An arginine just past the end of a β-strand marks the binding site on the transcriptional activator HlyU from a Candidatus Competibacteraceae bacterium. The binder is a 72-residue minibinder. All structures here are computed, and the effect of each substitution is inferred from the predicted interface rather than measured.

Target sequence, possibly one domain of the protein: MAIGSLFKKFLGAGASTPPAAETVDYNGYQIQPQPKQQGGQFVTAGIIRKTIGEQLKEQTFIRADTHTSFDDACAHSVRKAQQIIDEQGDRLFEH

Starting design: QFNSESEADIEDILSFKQSIKSLIKSLGLENLNIDIDEIVRNFAEAKKNGASKASLKKHKKIWLDAIKSMKQ

In silico complex, binder last:
Amino acid sequence: MAIGSLFKKFLGAGASTPPAAETVDYNGYQIQPQPKQQGGQFVTAGIIRKTIGEQLKEQTFIRADTHTSFDDACAHSVRKAQQIIDEQGDRLFEH
Amino acid sequence: QFNSESEADIEDILSFKQSIKSLIKSLGLENLNIDIDEIVRNFAEAKKNGASKASLKKHKKIWLDAIKSMKQ
Repeated sequence: MAIGSLFKKFLGAGASTPPAAETVDYNGYQIQPQPKQQGGQFVTAGIIRKTIGEQLKEQTFIRADTHTSFDDACAHSVRKAQQIIDEQGDRLFEH
Repeated sequence: QFNSESEADIEDILSFKQSIKSLIKSLGLENLNIDIDEIVRNFAEAKKNGASKASLKKHKKIWLDAIKSMKQ
């Protein structure tokens, strides 16, 4: 069992590379990287969650980047989610 | 506006964009945070750079299927 993998989970805030499907806490948001495998590639995608009041809000996102590595796609999905959070804040859940 | 040899390319690019929009609406994914213009721009660049018909068809399939997967 890799101690470094657990360590990355605990230090996942910011630009860390999470294990597959693990959430990353960022500024009170929960980011779940969820790259979509399409053929030999992984499309950048994921879910941003936050409890506001008593409601769990979710925002699913997809971006135009692909990767041949699942781990790279996860890391990039986290970075894209952080950008969405930085630009929009709680408004990312409004539609 | 594109030149005359790209009229079919313009129609293909616009059709792809509309396919993405229609798929999102039909699946109830209107709140999906997606940069449609970037996806379509990458497709247009691939056409401009001479990508094969098979590669372009695969490009469309990748994105349409990825969007479908966001429903479930």

That arginine is the target's Arg63. A binder loop, residues 31 to 35, runs along the strand leading up to it. The loop's Asn33 pairs backbone to backbone with target Thr60 and Ile62 and also hydrogen-bonds to Arg63. The binder's second helix meets target Ala64, while its third covers a surface that includes target Lys36, Gln38 and Val43.

Round 1 puts tyrosine in place of Leu32 and tryptophan in place of Ser69, and scores far below the starting design. In the loop, Leu32 rests against target Thr60, Phe61 and Ile62, while Ser69 in the third helix grazes target Lys36 and Gln38. The variant cannot be placed reliably, so crowding by the larger rings is only a guess.

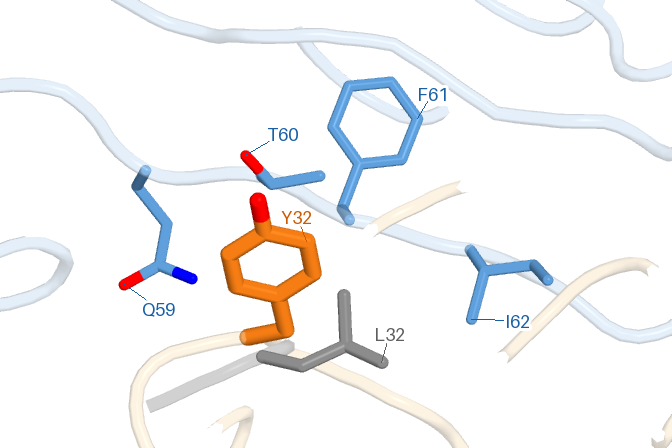
Tyrosine (orange) in place of Leu32 (gray), overlaid on the earlier pose, with target Gln59 to Ile62 in blue. These views use one predicted model apiece and draw its polar contacts as dashes; the text goes by what most predictions agree on, which may be fewer bonds.

With isoleucine in place of Leu32 and glycine in place of Ile39, round 2 is expected to give a weaker binder. The new isoleucine misses target Ile62, and the glycine hardly reaches target Ala64, which Ile39 covers. Binder Glu38 gains a salt bridge to target Lys80, but lost packing, and perhaps a looser second helix, seem to outweigh it.

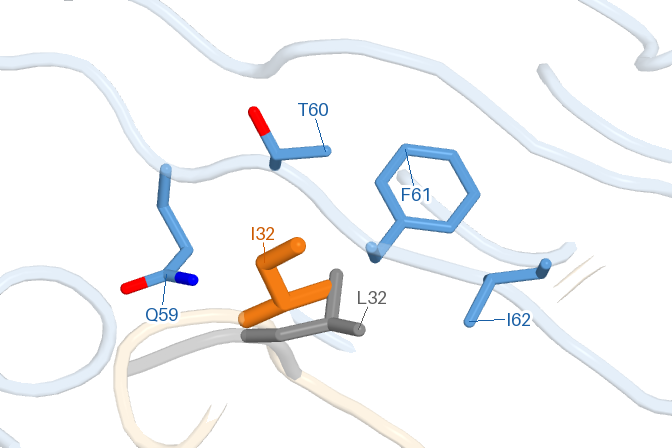
Isoleucine in place of Leu32, beside target Gln59, Thr60, Phe61 and Ile62.

Round 3 tries leucine in place of Glu38 and valine in place of Ala66, a pair expected to hurt badly. The leucine keeps contact with target Ala64 and removes a negative charge near target Asp65. In the third helix, the valine adds target Lys36 and Ile62 to alanine's contacts. However, binder Leu32 and Trp63 both lose packing, suggesting that these local gains disturb the wider fit.

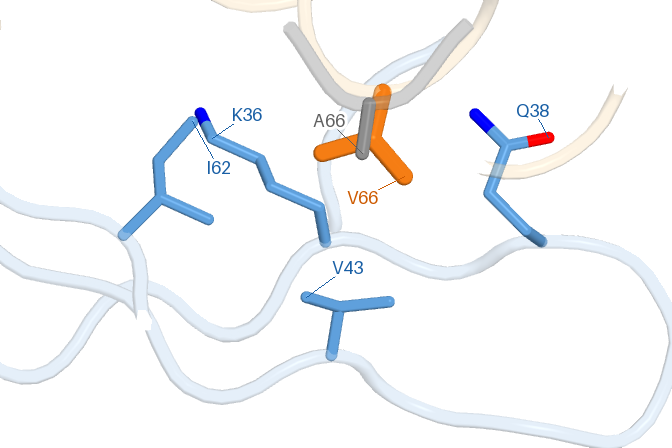
Valine in place of Ala66, among target Lys36, Gln38, Val43 and Ile62.

In round 4, lysine in place of Glu38 with leucine in place of Met70 scores below the start. The lysine still lies against target Ala64, with a charge that should suit nearby Asp65. Met70 extends from the third helix to target Lys36, Ala45 and Thr60, whereas leucine meets only Ile62. That shorter reach may cost more than the loop's added backbone hydrogen bonds return.

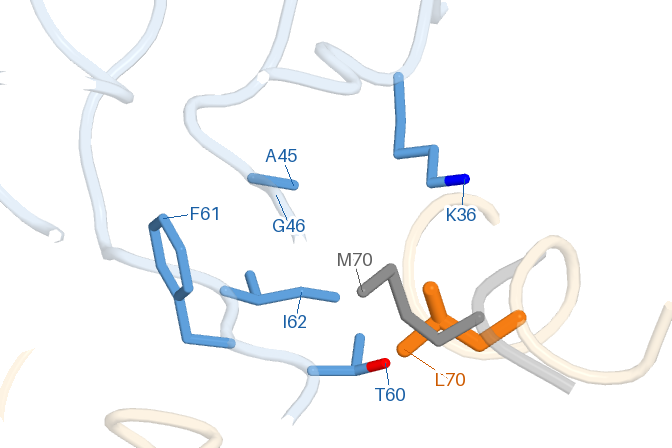
Leucine in place of Met70, with target residues including Lys36, Ala45, Thr60 and Ile62.

Leucine in place of Asn42 and aspartate in place of Ala66, in round 5, are expected to make a much weaker binder. Asn42, in the second helix, only brushes target Ala64, but Ala66 sits against target Gln38 and Val43. No dependable pose emerges, possibly because burying a carboxylate beside the valine is costly.

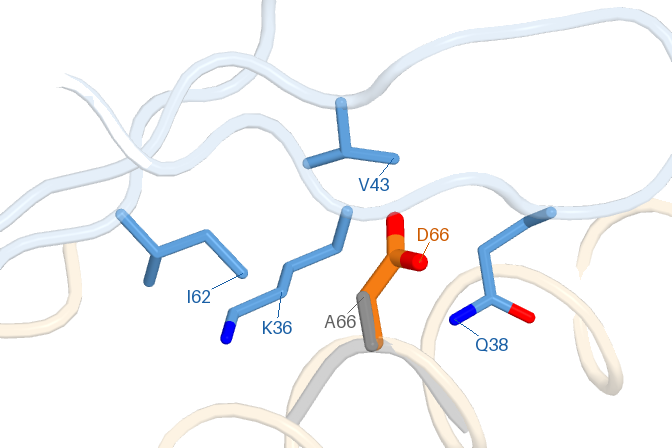
Aspartate in place of Ala66, overlaid on the earlier pose near target Lys36, Gln38, Val43 and Ile62.

Round 6 has valine in place of the binder's Ile62 and glycine in place of Ser69, and scores below the start. Valine preserves the contact with target Gln38, while glycine gives up serine's faint touch on it. Binder Asn31 also loses a hydrogen bond to target His95. These small shifts explain little, though both new residues tend to favor helices less.

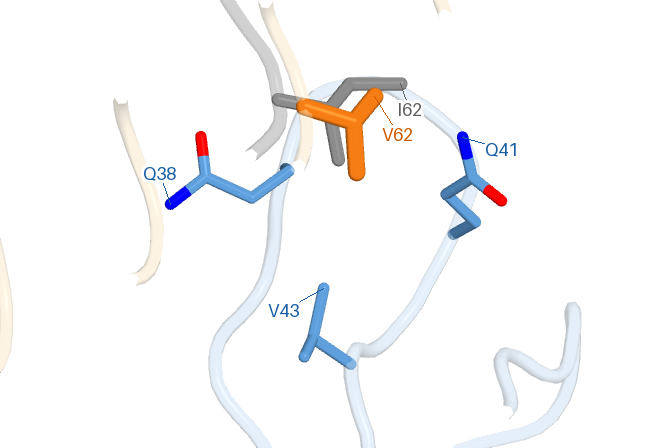
Valine in place of binder Ile62, near target Gln38, Gln41 and Val43.

Round 7 brings methionine in place of Ile39 and alanine in place of Asn42, and scores above the start. Where isoleucine reaches only target Ala64, the longer, flexible methionine spans Ile62, Arg63 and Ala64. Binder Glu38 and Trp63 gain hydrogen bonds to the backbone of Ala64, although Trp63 gives up some packing. Ala42 makes no lasting contact, so methionine is the likelier contributor, but neither is tested alone. Both are carried forward in the best design so far.

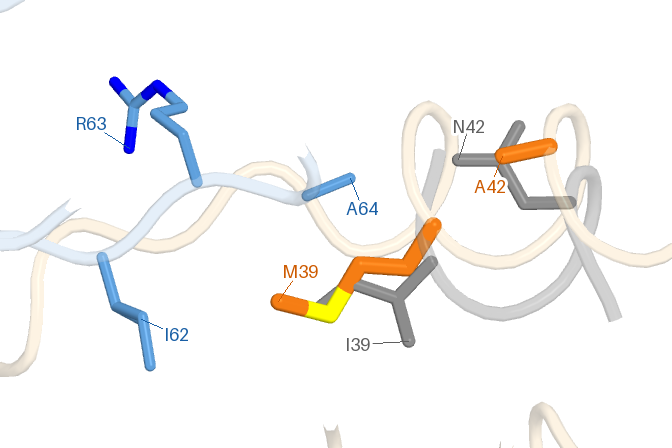
Methionine in place of Ile39 and alanine in place of Asn42, with target Ile62, Arg63 and Ala64.

Glycine in place of Asn33 and leucine in place of the binder's Ile62 are expected to hurt greatly in round 8. Besides pairing with the strand, Asn33 leans on target Gln59 and Phe61, while binder Ile62 now touches target Gln38 and Gln41. The variant has no trustworthy placement. Glycine cannot make the side-chain bond to target Arg63 and may leave the loop too mobile.

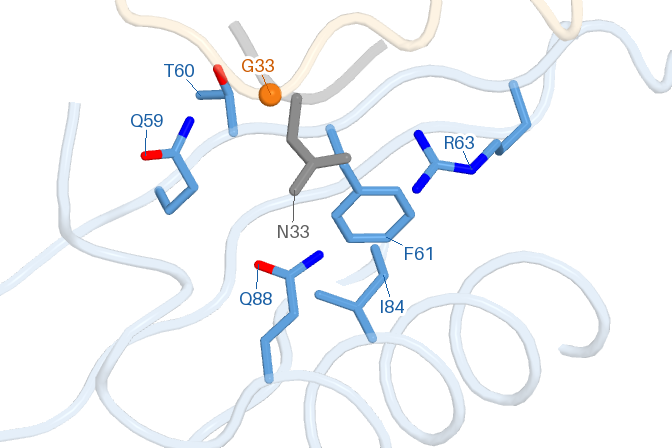
Glycine in place of Asn33, with target residues including Gln59, Phe61 and Arg63.

Round 9, with isoleucine in place of Met39 and glutamate in place of Ser69, scores far below the best design so far. The glutamate gains a hydrogen bond to target Gln38, but position 39 retreats to target Ala64 alone, and binder Glu38 loses its bond to that residue's backbone. With Ala42 still present, this supports a role for methionine, though the glutamate may share the blame.

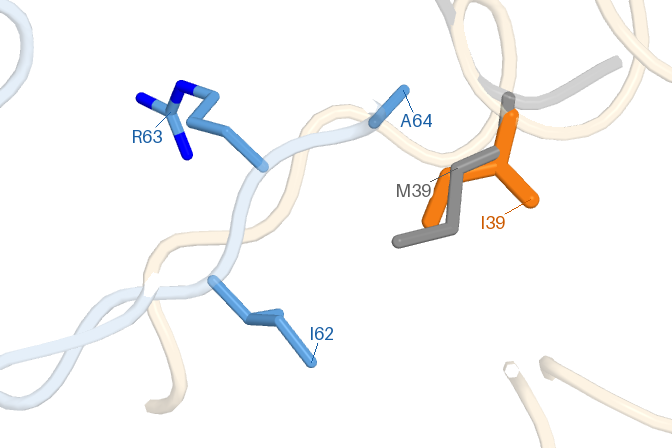
Isoleucine in place of Met39, beside target Ile62, Arg63 and Ala64.

For round 10, glutamate in place of Asn33 and lysine in place of Ile67 yield what is expected to be a far weaker binder. One charge enters the strand-pairing position, and the other replaces a third-helix hydrophobic residue that skims target Ile62. The predicted pose is too uncertain to show which matters more.

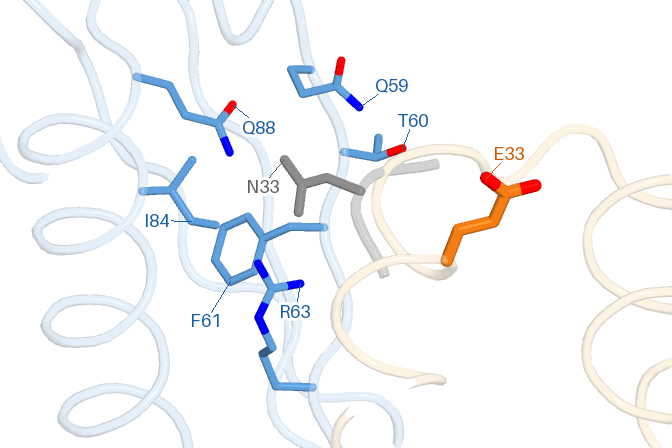
Glutamate in place of Asn33, overlaid on the earlier pose near target Gln59, Phe61 and Arg63.

Round 11 combines asparagine in place of Leu32 with phenylalanine in place of Trp63, and scores far below the best design so far. Asparagine trades leucine's broad packing along the strand for a hydrogen bond to target Thr60. Phenylalanine touches target Val43, Ala64 and Thr66 but has no ring NH to offer the Ala64 backbone. Both binder methionines also lose contacts, so the damage may be spread widely.

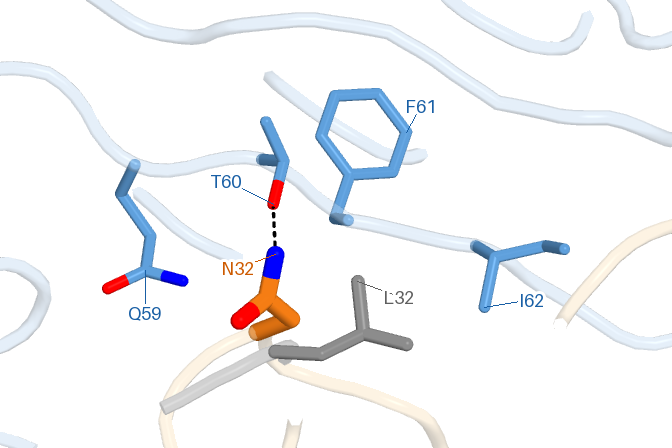
Asparagine in place of Leu32, along target Gln59 to Ile62.

Threonine in place of Asn33 and isoleucine in place of Ala66, in round 12, are expected to hurt severely. The complex is not predicted with confidence. Threonine may be too short to copy asparagine's bond to target Arg63, and isoleucine may be too bulky where alanine meets target Val43.

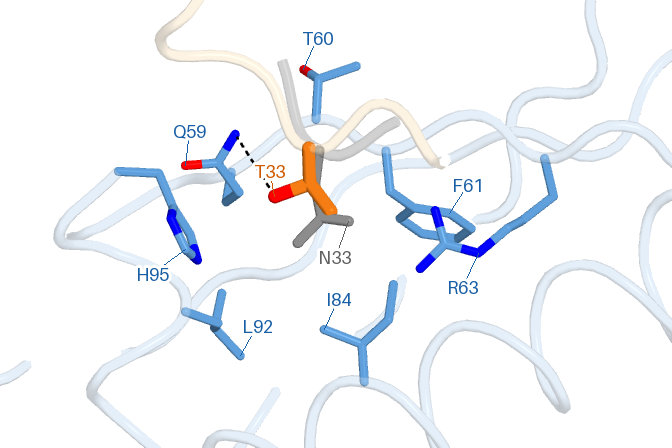
Threonine in place of Asn33, with target residues including Gln59, Phe61, Arg63 and His95.

In round 13, isoleucine in place of Trp63 and asparagine in place of the binder's Asp65 score below the best design so far. Position 65, in the third helix, keeps the same contacts with target Gln38. Isoleucine still rests on target Ala64 but lacks tryptophan's hydrogen bond to it, which is the more plausible cause.

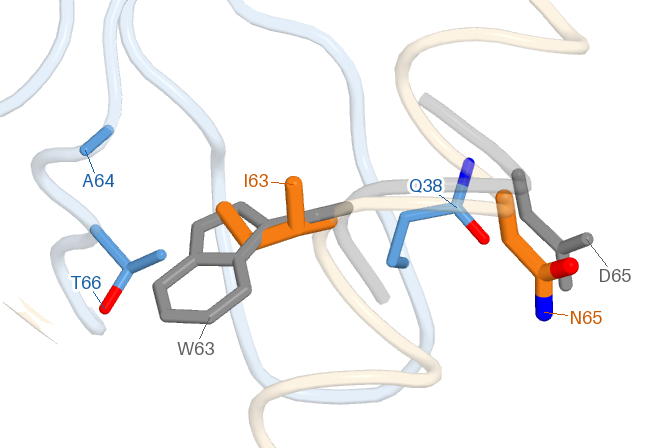
Isoleucine in place of Trp63 and asparagine in place of binder Asp65, with target Gln38, Ala64 and Thr66.

Round 14 uses histidine in place of Asn33 and leucine in place of Met39, and a much weaker binder is expected. Histidine retains asparagine's contacts and adds target Ile84 and Gln88. Leucine, like isoleucine before it, reaches only target Ala64, and binder Glu38 again loses its hydrogen bond there. The repeated pattern points to position 39, without clearing the histidine.

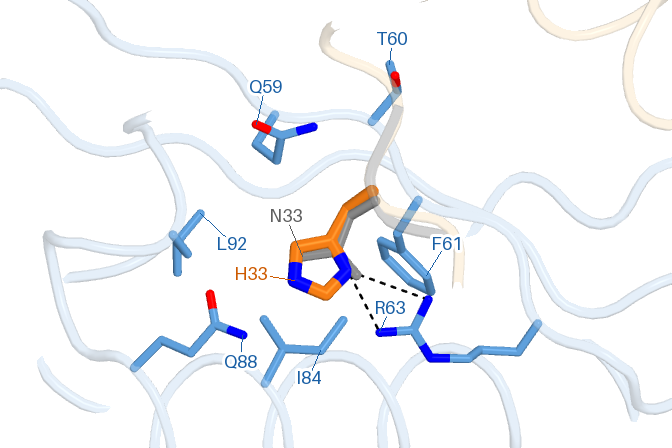
Histidine in place of Asn33, with target residues including Phe61, Arg63, Ile84 and Gln88.

With valine in place of Asn33 and aspartate in place of Glu38, round 15 scores far below the best design so far. The backbone pairing disappears, leaving valine in glancing contact with target Gln59, Thr60 and Ile62. Aspartate forms a salt bridge with target Arg63, which apparently cannot make up for the loosened loop.

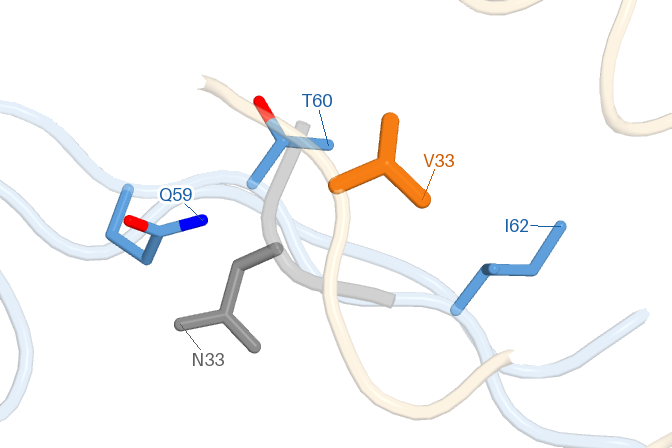
Valine in place of Asn33, with the earlier binder overlaid on the new pose beside target Gln59, Thr60 and Ile62.

Round 16 sets threonine in place of Asn31 and asparagine in place of the binder's Asp65, and together they are expected to help. Threonine keeps the backbone hydrogen bond to target Gln59 and the contact with His95, while Asn65 loses a backbone bond to target Gln38 and now only grazes it. The contacts do not explain the gain. Both substitutions join the best design so far.

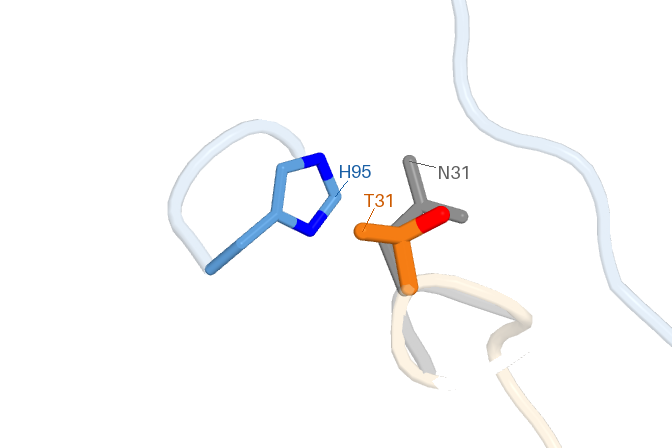
Threonine in place of Asn31, next to target His95.

Glycine in place of both Thr31 and Asp35 makes round 17 score far below that new design. These residues flank the binding loop, resting on target His95 and Arg63 respectively. No convincing pose is found, perhaps because two glycines both remove packing and make the loop harder to order.

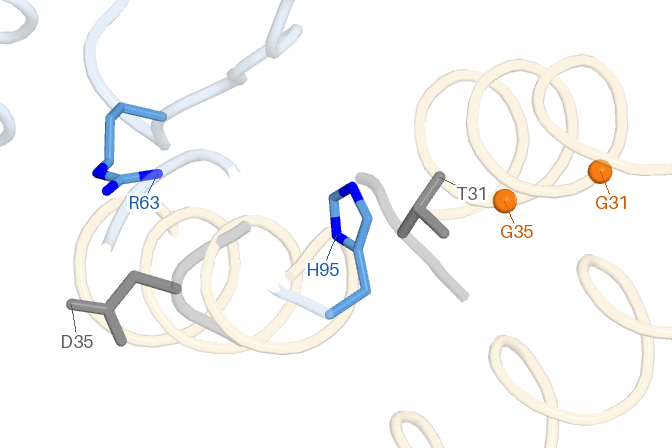
Glycine in place of Thr31 and of Asp35, overlaid on the earlier pose with target Arg63 and His95.

Round 18 pairs glycine in place of Thr31 with valine in place of Ile36, and is expected to give a weaker binder. Glycine retains the backbone bond to target Gln59 but loses the packing against His95. Neither residue at position 36 touches the target consistently, so any effect there probably acts through the second helix itself.

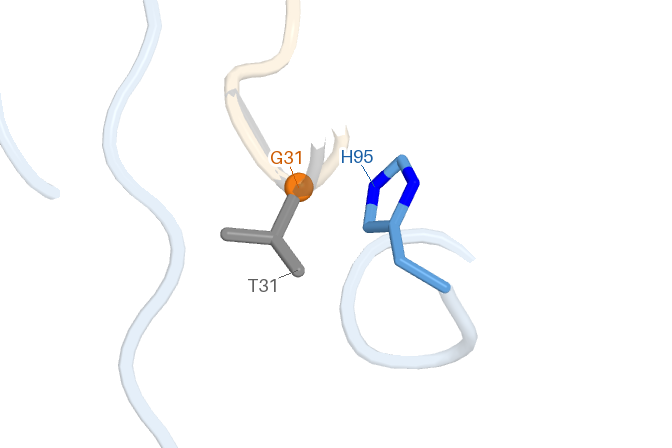
Glycine in place of Thr31, with the earlier binder overlaid on the new pose near target His95.

In round 19, glycine in place of Thr31 and isoleucine in place of Trp63 score far below the best design so far. The packing on target His95 and the hydrogen bond to target Ala64 both go. Each loss accompanies a milder setback in rounds 18 and 13, consistent with their costs adding up.

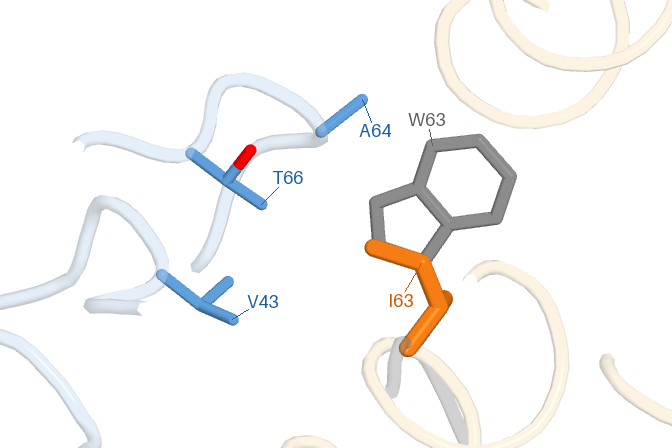
Isoleucine in place of Trp63, near target Val43, Ala64 and Thr66.

The best design overall comes from round 16 and carries Thr31, Met39, Ala42 and Asn65. It scores far above the start, and its interface is predicted with confidence.

Final design: QFNSESEADIEDILSFKQSIKSLIKSLGLETLNIDIDEMVRAFAEAKKNGASKASLKKHKKIWLNAIKSMKQ

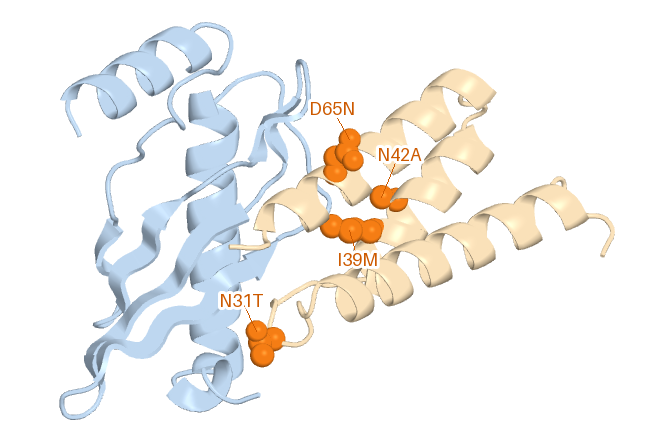
The final complex, with the target pale blue, the binder pale orange and the side chains that differ from the start as orange spheres.

The predictions favor a binder whose loop pairs with the target's strand from Gln59 to Ile62 while its helices enclose target Arg63 and Ala64. Because substitutions come in pairs, preferences at single positions remain inferences. In the binder's loop, they point to threonine at 31 against target His95, leucine at 32 along the strand, and asparagine at 33, a small neutral side chain that bonds to target Arg63. In the helices, they point to glutamate at 38 and tryptophan at 63 for hydrogen bonds to the target's Ala64 backbone, long flexible methionines at 39 and 70, and a small alanine at 66 against target Val43.

The predictions disfavor glycine in the loop, branched side chains at 39, and bulk or charge at 66. An added salt bridge or hydrogen bond is not expected to rescue a design that gives up strand pairing or the packing around it.